Designing a minibinder against RecX

The surface our binder covers lies near the N-terminus of RecX, a regulatory protein from Pseudomonadota. It is mostly helical, with nonpolar side chains set among arginines and glutamates. We start from a helical minibinder of 67 residues.

The target sequence: MQELTSEQIDIRRAALGLLARREHSCKELLDKIVRRFPGKIDLIKEEVGFLSYEGLQSDARLAEVYVRSRAGQGRGLEKIRAELKNKGVRDKEIKTALLQCGVDWLENLNRISSRRFGNTRPENARERAKRSRFFRQRGFSFDEIATLF

The starting binder: MSKREQVEDLLSGADPDDGSAIYARRIFRRVLDSKPSPETIEILLDLIIDLLEGGSDRFREMLEIAR

In silico complex, binder last:
């Protein structure tokens, strides 16, 4: 639309300002912008949708950046997947981001295990369970954790 | 001078460590990678000018609140 209302301009500008700081999912933009423009959710959806159509907003790019950042911080795949779902990213885009990230999840698990517990093996079943809970809370799968023991 | 050329001049002169310049360069790169509508380009250029010329404290506050 070539003649935007003042309100449309303000909303699109707010979205562009957020995108200037980092990638955002569509849901993230909607949740943040509605706080500034209460009662305008339909208009906000329209404006954010237009930015997505134009390529300035992308759930796929958000997912890609998020996976690399959080994996670099030692977060496991299951937790990263759950967090991206909460951000409204669709399963296909999450799968693509995880497939293309180049992260060696077992290497990351081994690195965290060494940093937290050293190169020691658990002394008994209680210690093994404690360590398993630690890694589960960080988003590593039971199958991945089993490779440690 | 076109608004785009004004933005390019402002970016070339901006302190590379200034937070507003970092944000402006990031979103300006998005324009180079995308082909948004003329309306979106105009809003973006106005946003960048405001960020770089010491724009309103209200606009910077809006970005922080909406974070």
């Amino acid at each position: 639309m070539q003649e935007l209302t003042s309100e449309q301009i303000d909303i699109r500008r707010a979205a562009l300002g957020l995108l200037a700081r980092r990638e955002h999912s569509c849901k993230e933009l909607l949740d943040k912008i509605v706080r500034r423009f209460p009662g305008k959710i339909d208009l906000i959806k329209e404006e954010v949708g237009f930015l997505s159509y134009e390529g300035l907003q992308s759930d796929a790019r958000l997912a890609e950046v998020y996976v690399r950042s959080r994996a670099g911080q030692g977060r496991g795949l299951e937790k990263i997947r759950a967090e991206l779902k909460n951000k409204g990213v669709r399963d296909k885009e999450i799968k693509t981001a995880l497939l293309q990230c180049g992260v060696d999840w077992l290497e990351n698990l081994n690195r965290i295990s060494s940093r937290r517990f050293g190169n020691t093996r658990p002394e008994n079943a209680r210690e093994r369970a404690k360590r398993s809970r630690f890694f589960r809370q960080r988003g590593f799968s039971f199958d991945e954790i089993a490779t440690l023991f | 001078m076109s608004k785009r050329e004004q933005v390019e001049d402002l970016l070339s002169g901006a302190d590379p460590d200034d937070g507003s310049a970092i944000y402006a360069r990031r979103i300006f790169r998005r324009v180079l990678d995308s082909k948004p509508s003329p309306e979106t380009i105009e809003i973006l250029l106005d946003l960048i000018i405001d960020l770089l010329e010491g724009g309103s404290d209200r606009f910077r506050e809006m970005l922080e609140i909406a974070r």

All structures and effects described here come from a structural model, so they are plausible predictions that no experiment has verified.

At the outset, binder helix 2 lies against target L19, A20 and R21, and the following loop meets target F50, E54 and L56. Helix 3 runs along target R12, R13 and L16, while helix 4 reaches target L18 and R21. Each trial mutates the best binder so far, which we call the parent.

Trial 1. We begin with P36R/E39M/M62W. Binder P36 rests against target E54 and L56, binder E39 touches target L4, and binder M62 only grazes target R36. The combination is predicted to be severely damaging. The model cannot place the binder reliably, so there are no new contacts to interpret. Losing the rigid loop proline may matter, but we cannot separate the mutations.

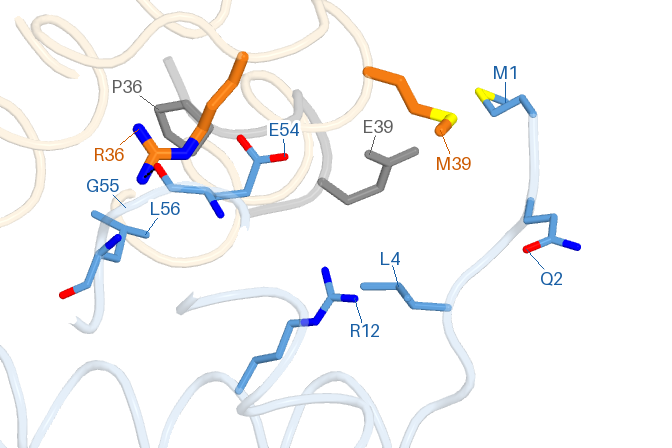
P36R and E39M near target L4, E54 and L56, with old side chains in gray, new ones in orange and target residues in blue. Each close-up shows one of several predicted models, with close polar atoms joined by dashes; the text goes by what most predictions agree on, which may be fewer bonds.

Trial 2. Next comes S37A/E39W/L63V. Binder S37 touches target F50 and hydrogen bonds to target E54 through both side chain and backbone. Binder E39 meets target L4, and binder L63 brushes target G17 and L18. This is expected to be a much weaker binder. Again, no trustworthy arrangement emerges. Alanine lacks the hydroxyl that engages target E54, a plausible cost, although either other mutation could contribute.

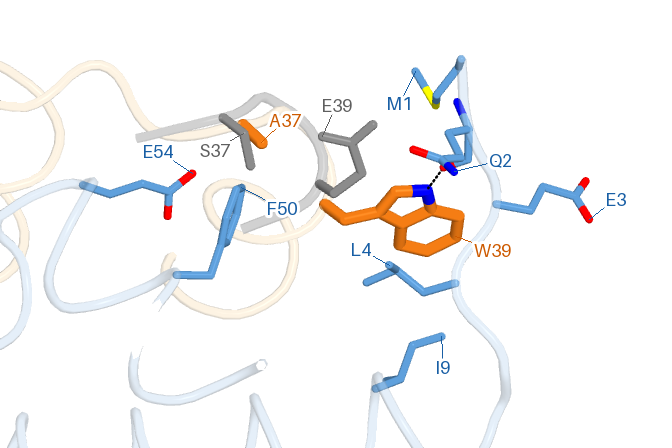
E39W and S37A beside target L4, F50 and E54.

Trial 3. In helix 2, we try I27L/R30M. Binder I27 contacts target L19 and A20. Binder R30 forms a salt bridge with target E23 and touches target L56, but also sits close to the positive target R61. The modelled interface improves, and this design becomes the parent. Binder L27 keeps target A20, binder M30 lies against target L19 and L56, and binder S34 now reaches that same L56. Covering these leucines and removing the repulsion may outweigh the lost salt bridge, though neither mutation is tested alone.

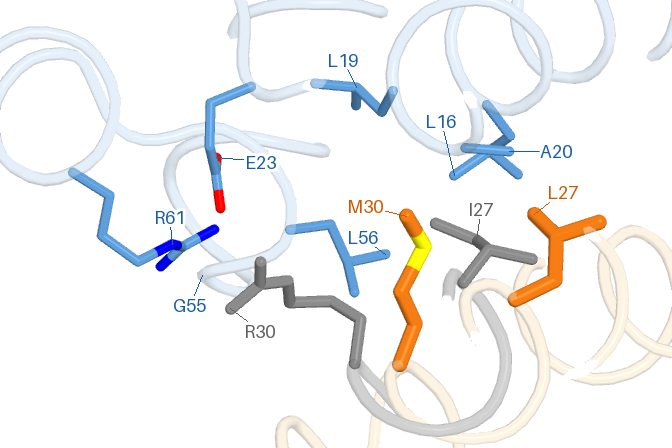
R30M and I27L among target L19, A20, E23, L56 and R61.

Trial 4. Now consider Y23Q/L47F/A66G. Binder Y23 lies over target A20 and R21, binder L47 meets target R13, and binder A66 meets target L18. The modelled interface deteriorates sharply. Binder Q23 and G66 hardly reach the target, while binder F47 contacts target L16 and G17 in place of R13. The ring may fit poorly there, and glycine tends to destabilize helices, but the cause is not isolated.

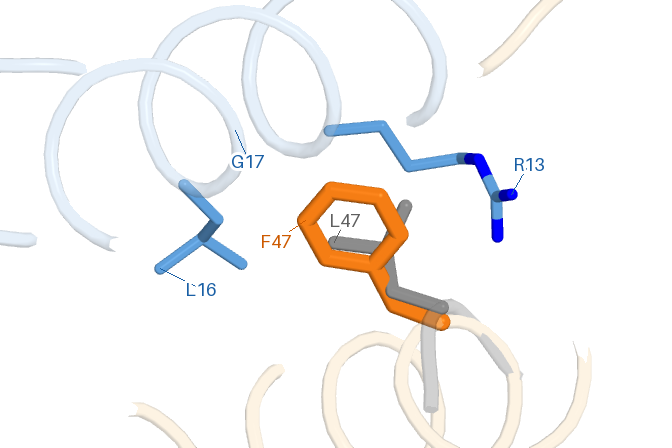
L47F with target R13, L16 and G17.

Trial 5. L47I/R60H changes binder L47, which touches target R13, and binder R60, which has no lasting target contact. The pair is predicted to be harmful. Binder I47 still touches target R13, and binder H60 remains unengaged, so the contacts offer little explanation. Isoleucine branches closer to the backbone than leucine, which might suit this helical position less well.

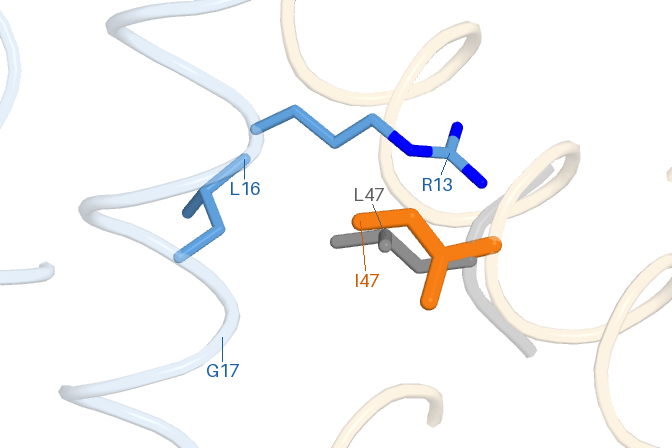
L47I alongside target R13, L16 and G17.

Trial 6. We turn to L44I/I65A/A66L, where the original binder residues touch target L16, A14 and L18, respectively. Together, the mutations are predicted to be tolerated, with no real gain, so the parent stays. Binder I44 retains target L16. Binder A65 lets go of target A14, but binder L66 covers both that alanine and target L18. One nonpolar contact may simply substitute for another.

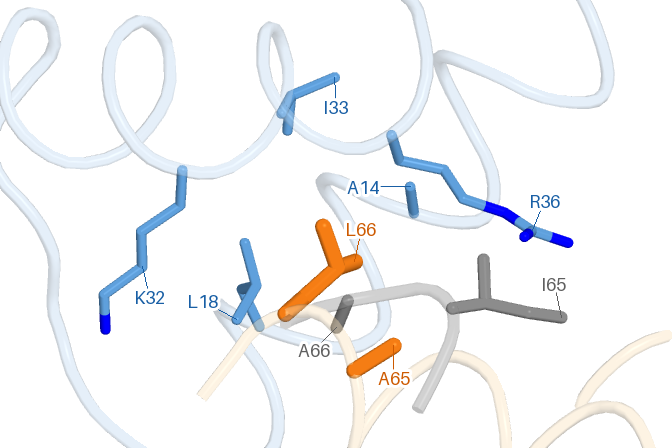
A66L and I65A near target A14 and L18.

Trial 7. Y23R/L27Y alters two binder residues that touch target A20, with binder Y23 also meeting target R21. We expect a weaker binder from this pair. Binder Y27 spreads across target L16, G17 and A20, but binder R23 brings a positive charge close to target R21. Repulsion is a reasonable suspect, although the bulky new tyrosine could also be responsible.

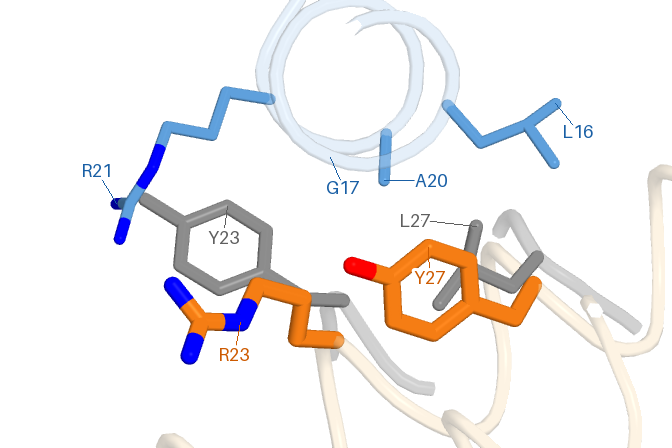
L27Y and Y23R facing target L16, G17, A20 and R21.

Trial 8. Here we have R26Q/I43E. Binder R26 hydrogen bonds to the backbone of target R21, and binder I43 nestles among target I9, R12, R13 and L16. The change is predicted to be highly damaging. Binder Q26 touches target A20 and binder E43 forms a salt bridge with target R12, but the binder shifts, losing its contacts with target L4 and F50. A charge probably substitutes poorly for the isoleucine's close fit, and the lost backbone hydrogen bond may add to the cost.

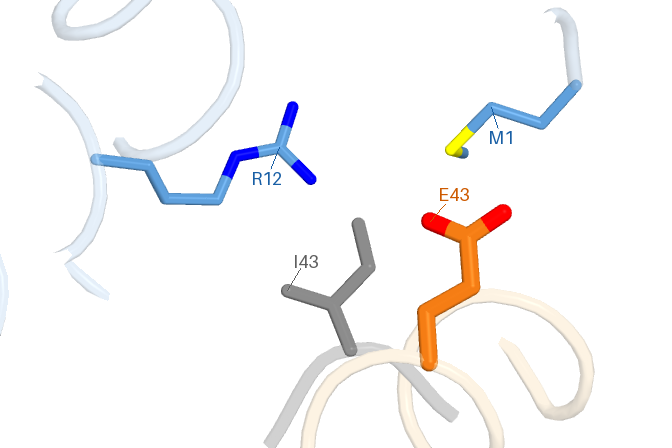
I43E with target M1 and R12, the parent superimposed on the mutant's position.

Trial 9. I43L changes only the binder isoleucine that sits among target I9, R12, R13 and L16. The result is expected to be a far weaker binder. Leucine keeps target R12 and L16 but loses I9 and R13, and contacts with target L4 and F50 disappear again. Because these side chains are isomers, we can infer that shape matters here as well as hydrophobicity.

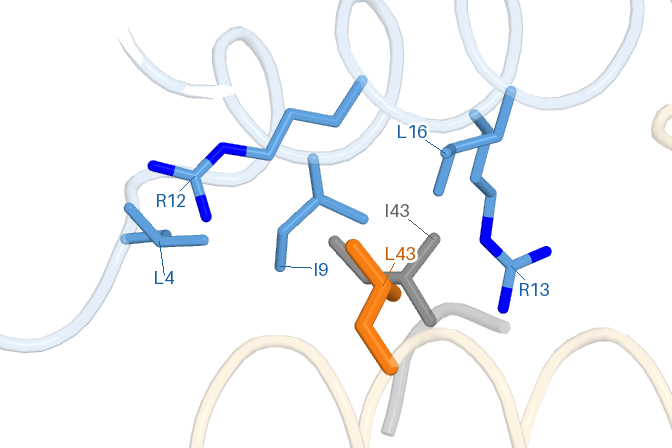
I43L surrounded by target L4, I9, R12, R13 and L16.

Trial 10. With A66Y, we enlarge the binder alanine next to target L18. This is predicted to be harmless but no better, and we keep the parent. The tyrosine touches target A14 and L18, as leucine did at this position. There seems to be room here, with little reward for filling it.

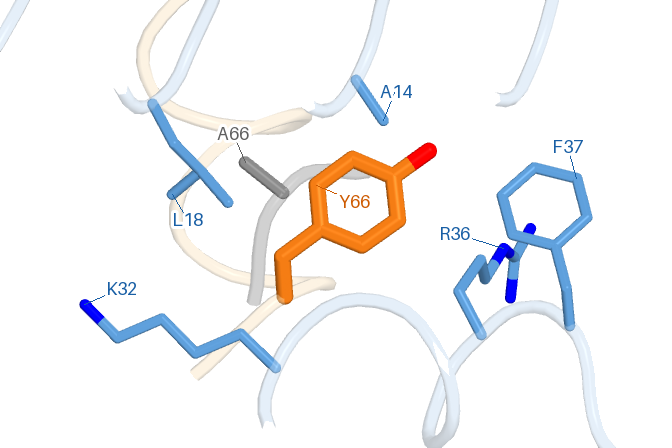
A66Y near target A14, L18, K32 and R36.

Trial 11. D33R/A66L takes binder D33, which makes no persistent target contact, together with binder A66, beside target L18. The modelled interface deteriorates. Binder L66 again covers target A14 and L18, while binder R33 finds no partner. Since larger residues at binder position 66 were tolerated earlier, suspicion falls on the charge reversal, but the contacts do not explain the loss.

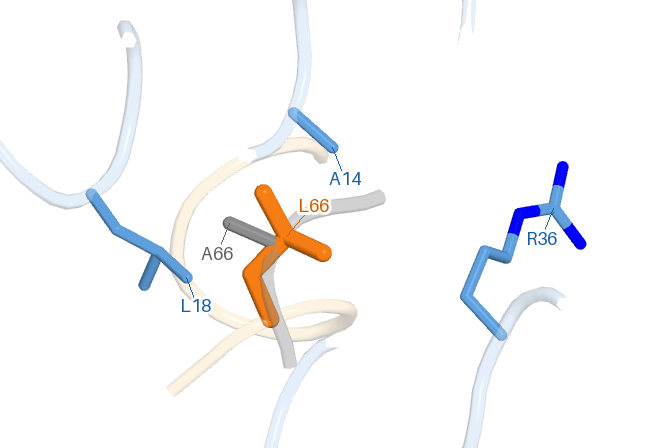
A66L with target A14, L18 and R36.

Trial 12. In helix 4, M62E replaces a binder methionine that, in the current parent, touches target G17. The mutation is predicted to be advantageous, and we carry it forward. The glutamate forms a salt bridge with target R36. Elsewhere, binder T40 regains its close fit against target E54, and binder L47 against target L16. Complementing the arginine's charge is the likely benefit.

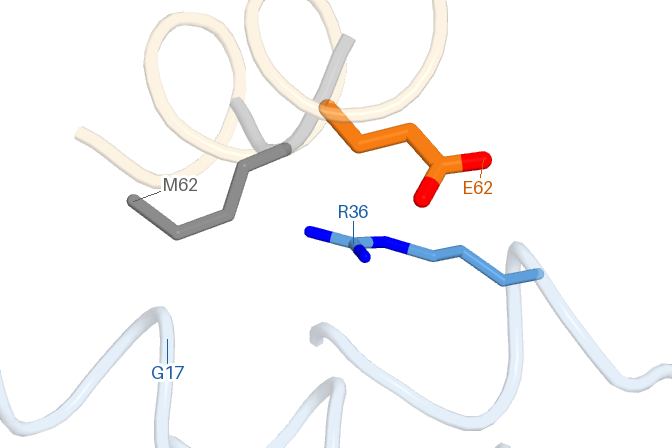
M62E with target G17 and R36.

Trial 13. We revisit L47I, this time alone, in a parent where binder L47 contacts target R13 and L16. The mutant is expected to be a weaker binder. Isoleucine keeps target R13 but loses L16. As in the earlier trials at this position, leucine appears to be the better fit, here plausibly because it spans both residues.

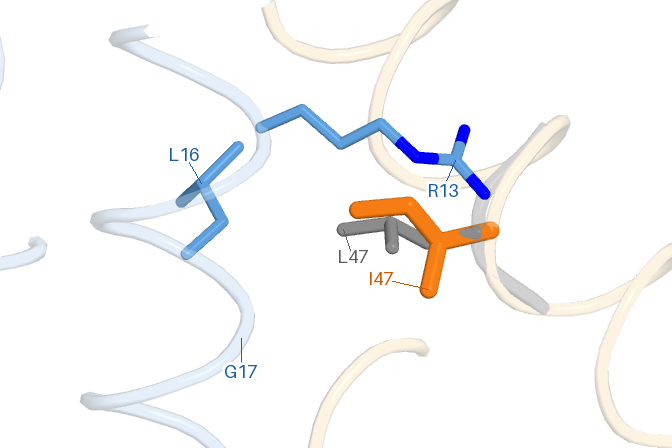
L47I against target R13, L16 and G17.

Trial 14. P36Y replaces the binder's loop proline, which rests on target E54 and L56. The modelled interface deteriorates badly. Tyrosine touches the same residues, yet binder S34, T40 and L47 lose close contacts with target L56, E54 and L16, respectively. Proline probably holds the loop in a shape that seats its neighbours, which would also fit the outcome of the first trial.

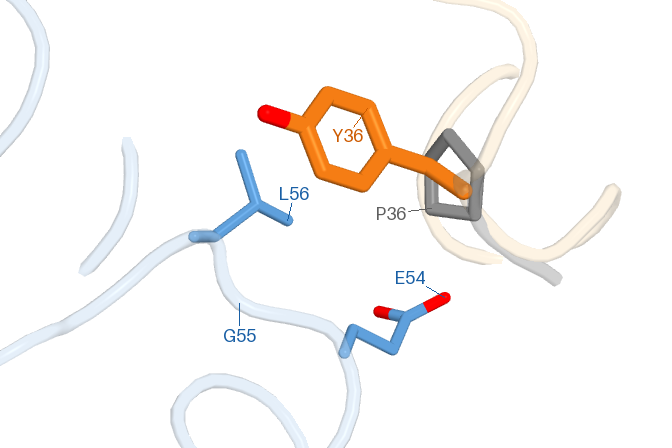
P36Y beside target E54, G55 and L56.

Trial 15. At the end of helix 2, S34Y changes a binder serine that touches target L56. Predicted binding is essentially unchanged, so the parent stands. The tyrosine contacts target G55, L56 and R61 and hydrogen bonds to that arginine. Why these additions bring no benefit is unclear.

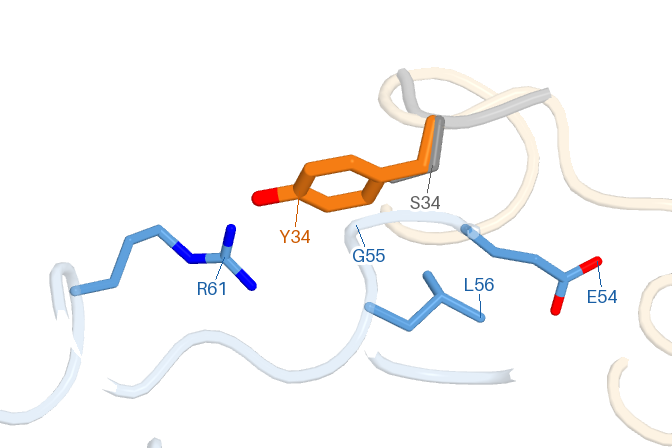
S34Y near target G55, L56 and R61.

Trial 16. Now we try Y23N/S34E/E64D. Binder Y23 covers target A20 and R21, binder S34 touches target L56, and binder E64 just skims target R21. The combination is predicted to be helpful, and it becomes the parent. Binder N23 keeps target A20, binder E34 meets target G55 and L56, and binder D64 has no stable contact. Binder R26 moves its hydrogen bonding from the backbone of target A20 and R21 to that of target L19. This resettling may help, as may added negative charge near a basic surface, but no single mutation can take the credit.

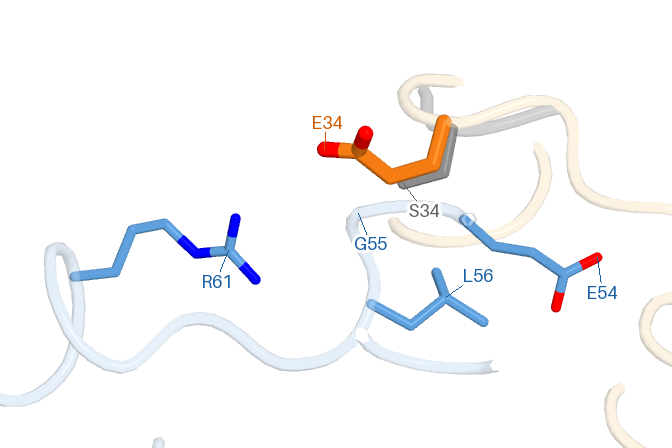
S34E next to target E54, G55, L56 and R61.

That last design is the best overall. It carries Y23N/I27L/R30M/S34E/M62E/E64D and is expected to be a much stronger binder than the starting design, with a confidently modelled interface.

The final sequence: MSKREQVEDLLSGADPDDGSAINARRLFRMVLDEKPSPETIEILLDLIIDLLEGGSDRFREELDIAR

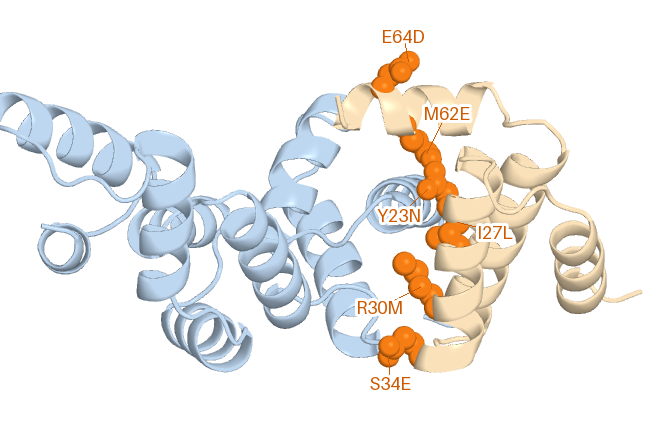
The final complex, with the target in pale blue, the binder in pale orange and side chains that differ from the start as orange spheres.

So what does this target want? The predictions favor a closely fitted nonpolar centre: isoleucine at binder position 43 against target I9, R12, R13 and L16, and leucine at binder position 47 spanning target R13 and L16. They favor keeping proline at binder position 36, with binder S37 and T40 hydrogen bonding to target E54. In helix 2, they favor binder L27 and M30 as a pair over target L19, A20 and L56, with binder R26 reaching the target backbone and E23.

Around that centre, the predictions favor acidic side chains facing the target's arginines. In the final model, binder E62 pairs with target R13 and R36, supported by binder D50 and E61, respectively. Extra bulk at binder positions 34 and 66 earns little by itself. The things to avoid appear to be positive charge beside target R21 or R61, replacing the loop proline, and reshaping binder positions 43 and 47, even by a swap as modest as leucine for isoleucine or the reverse.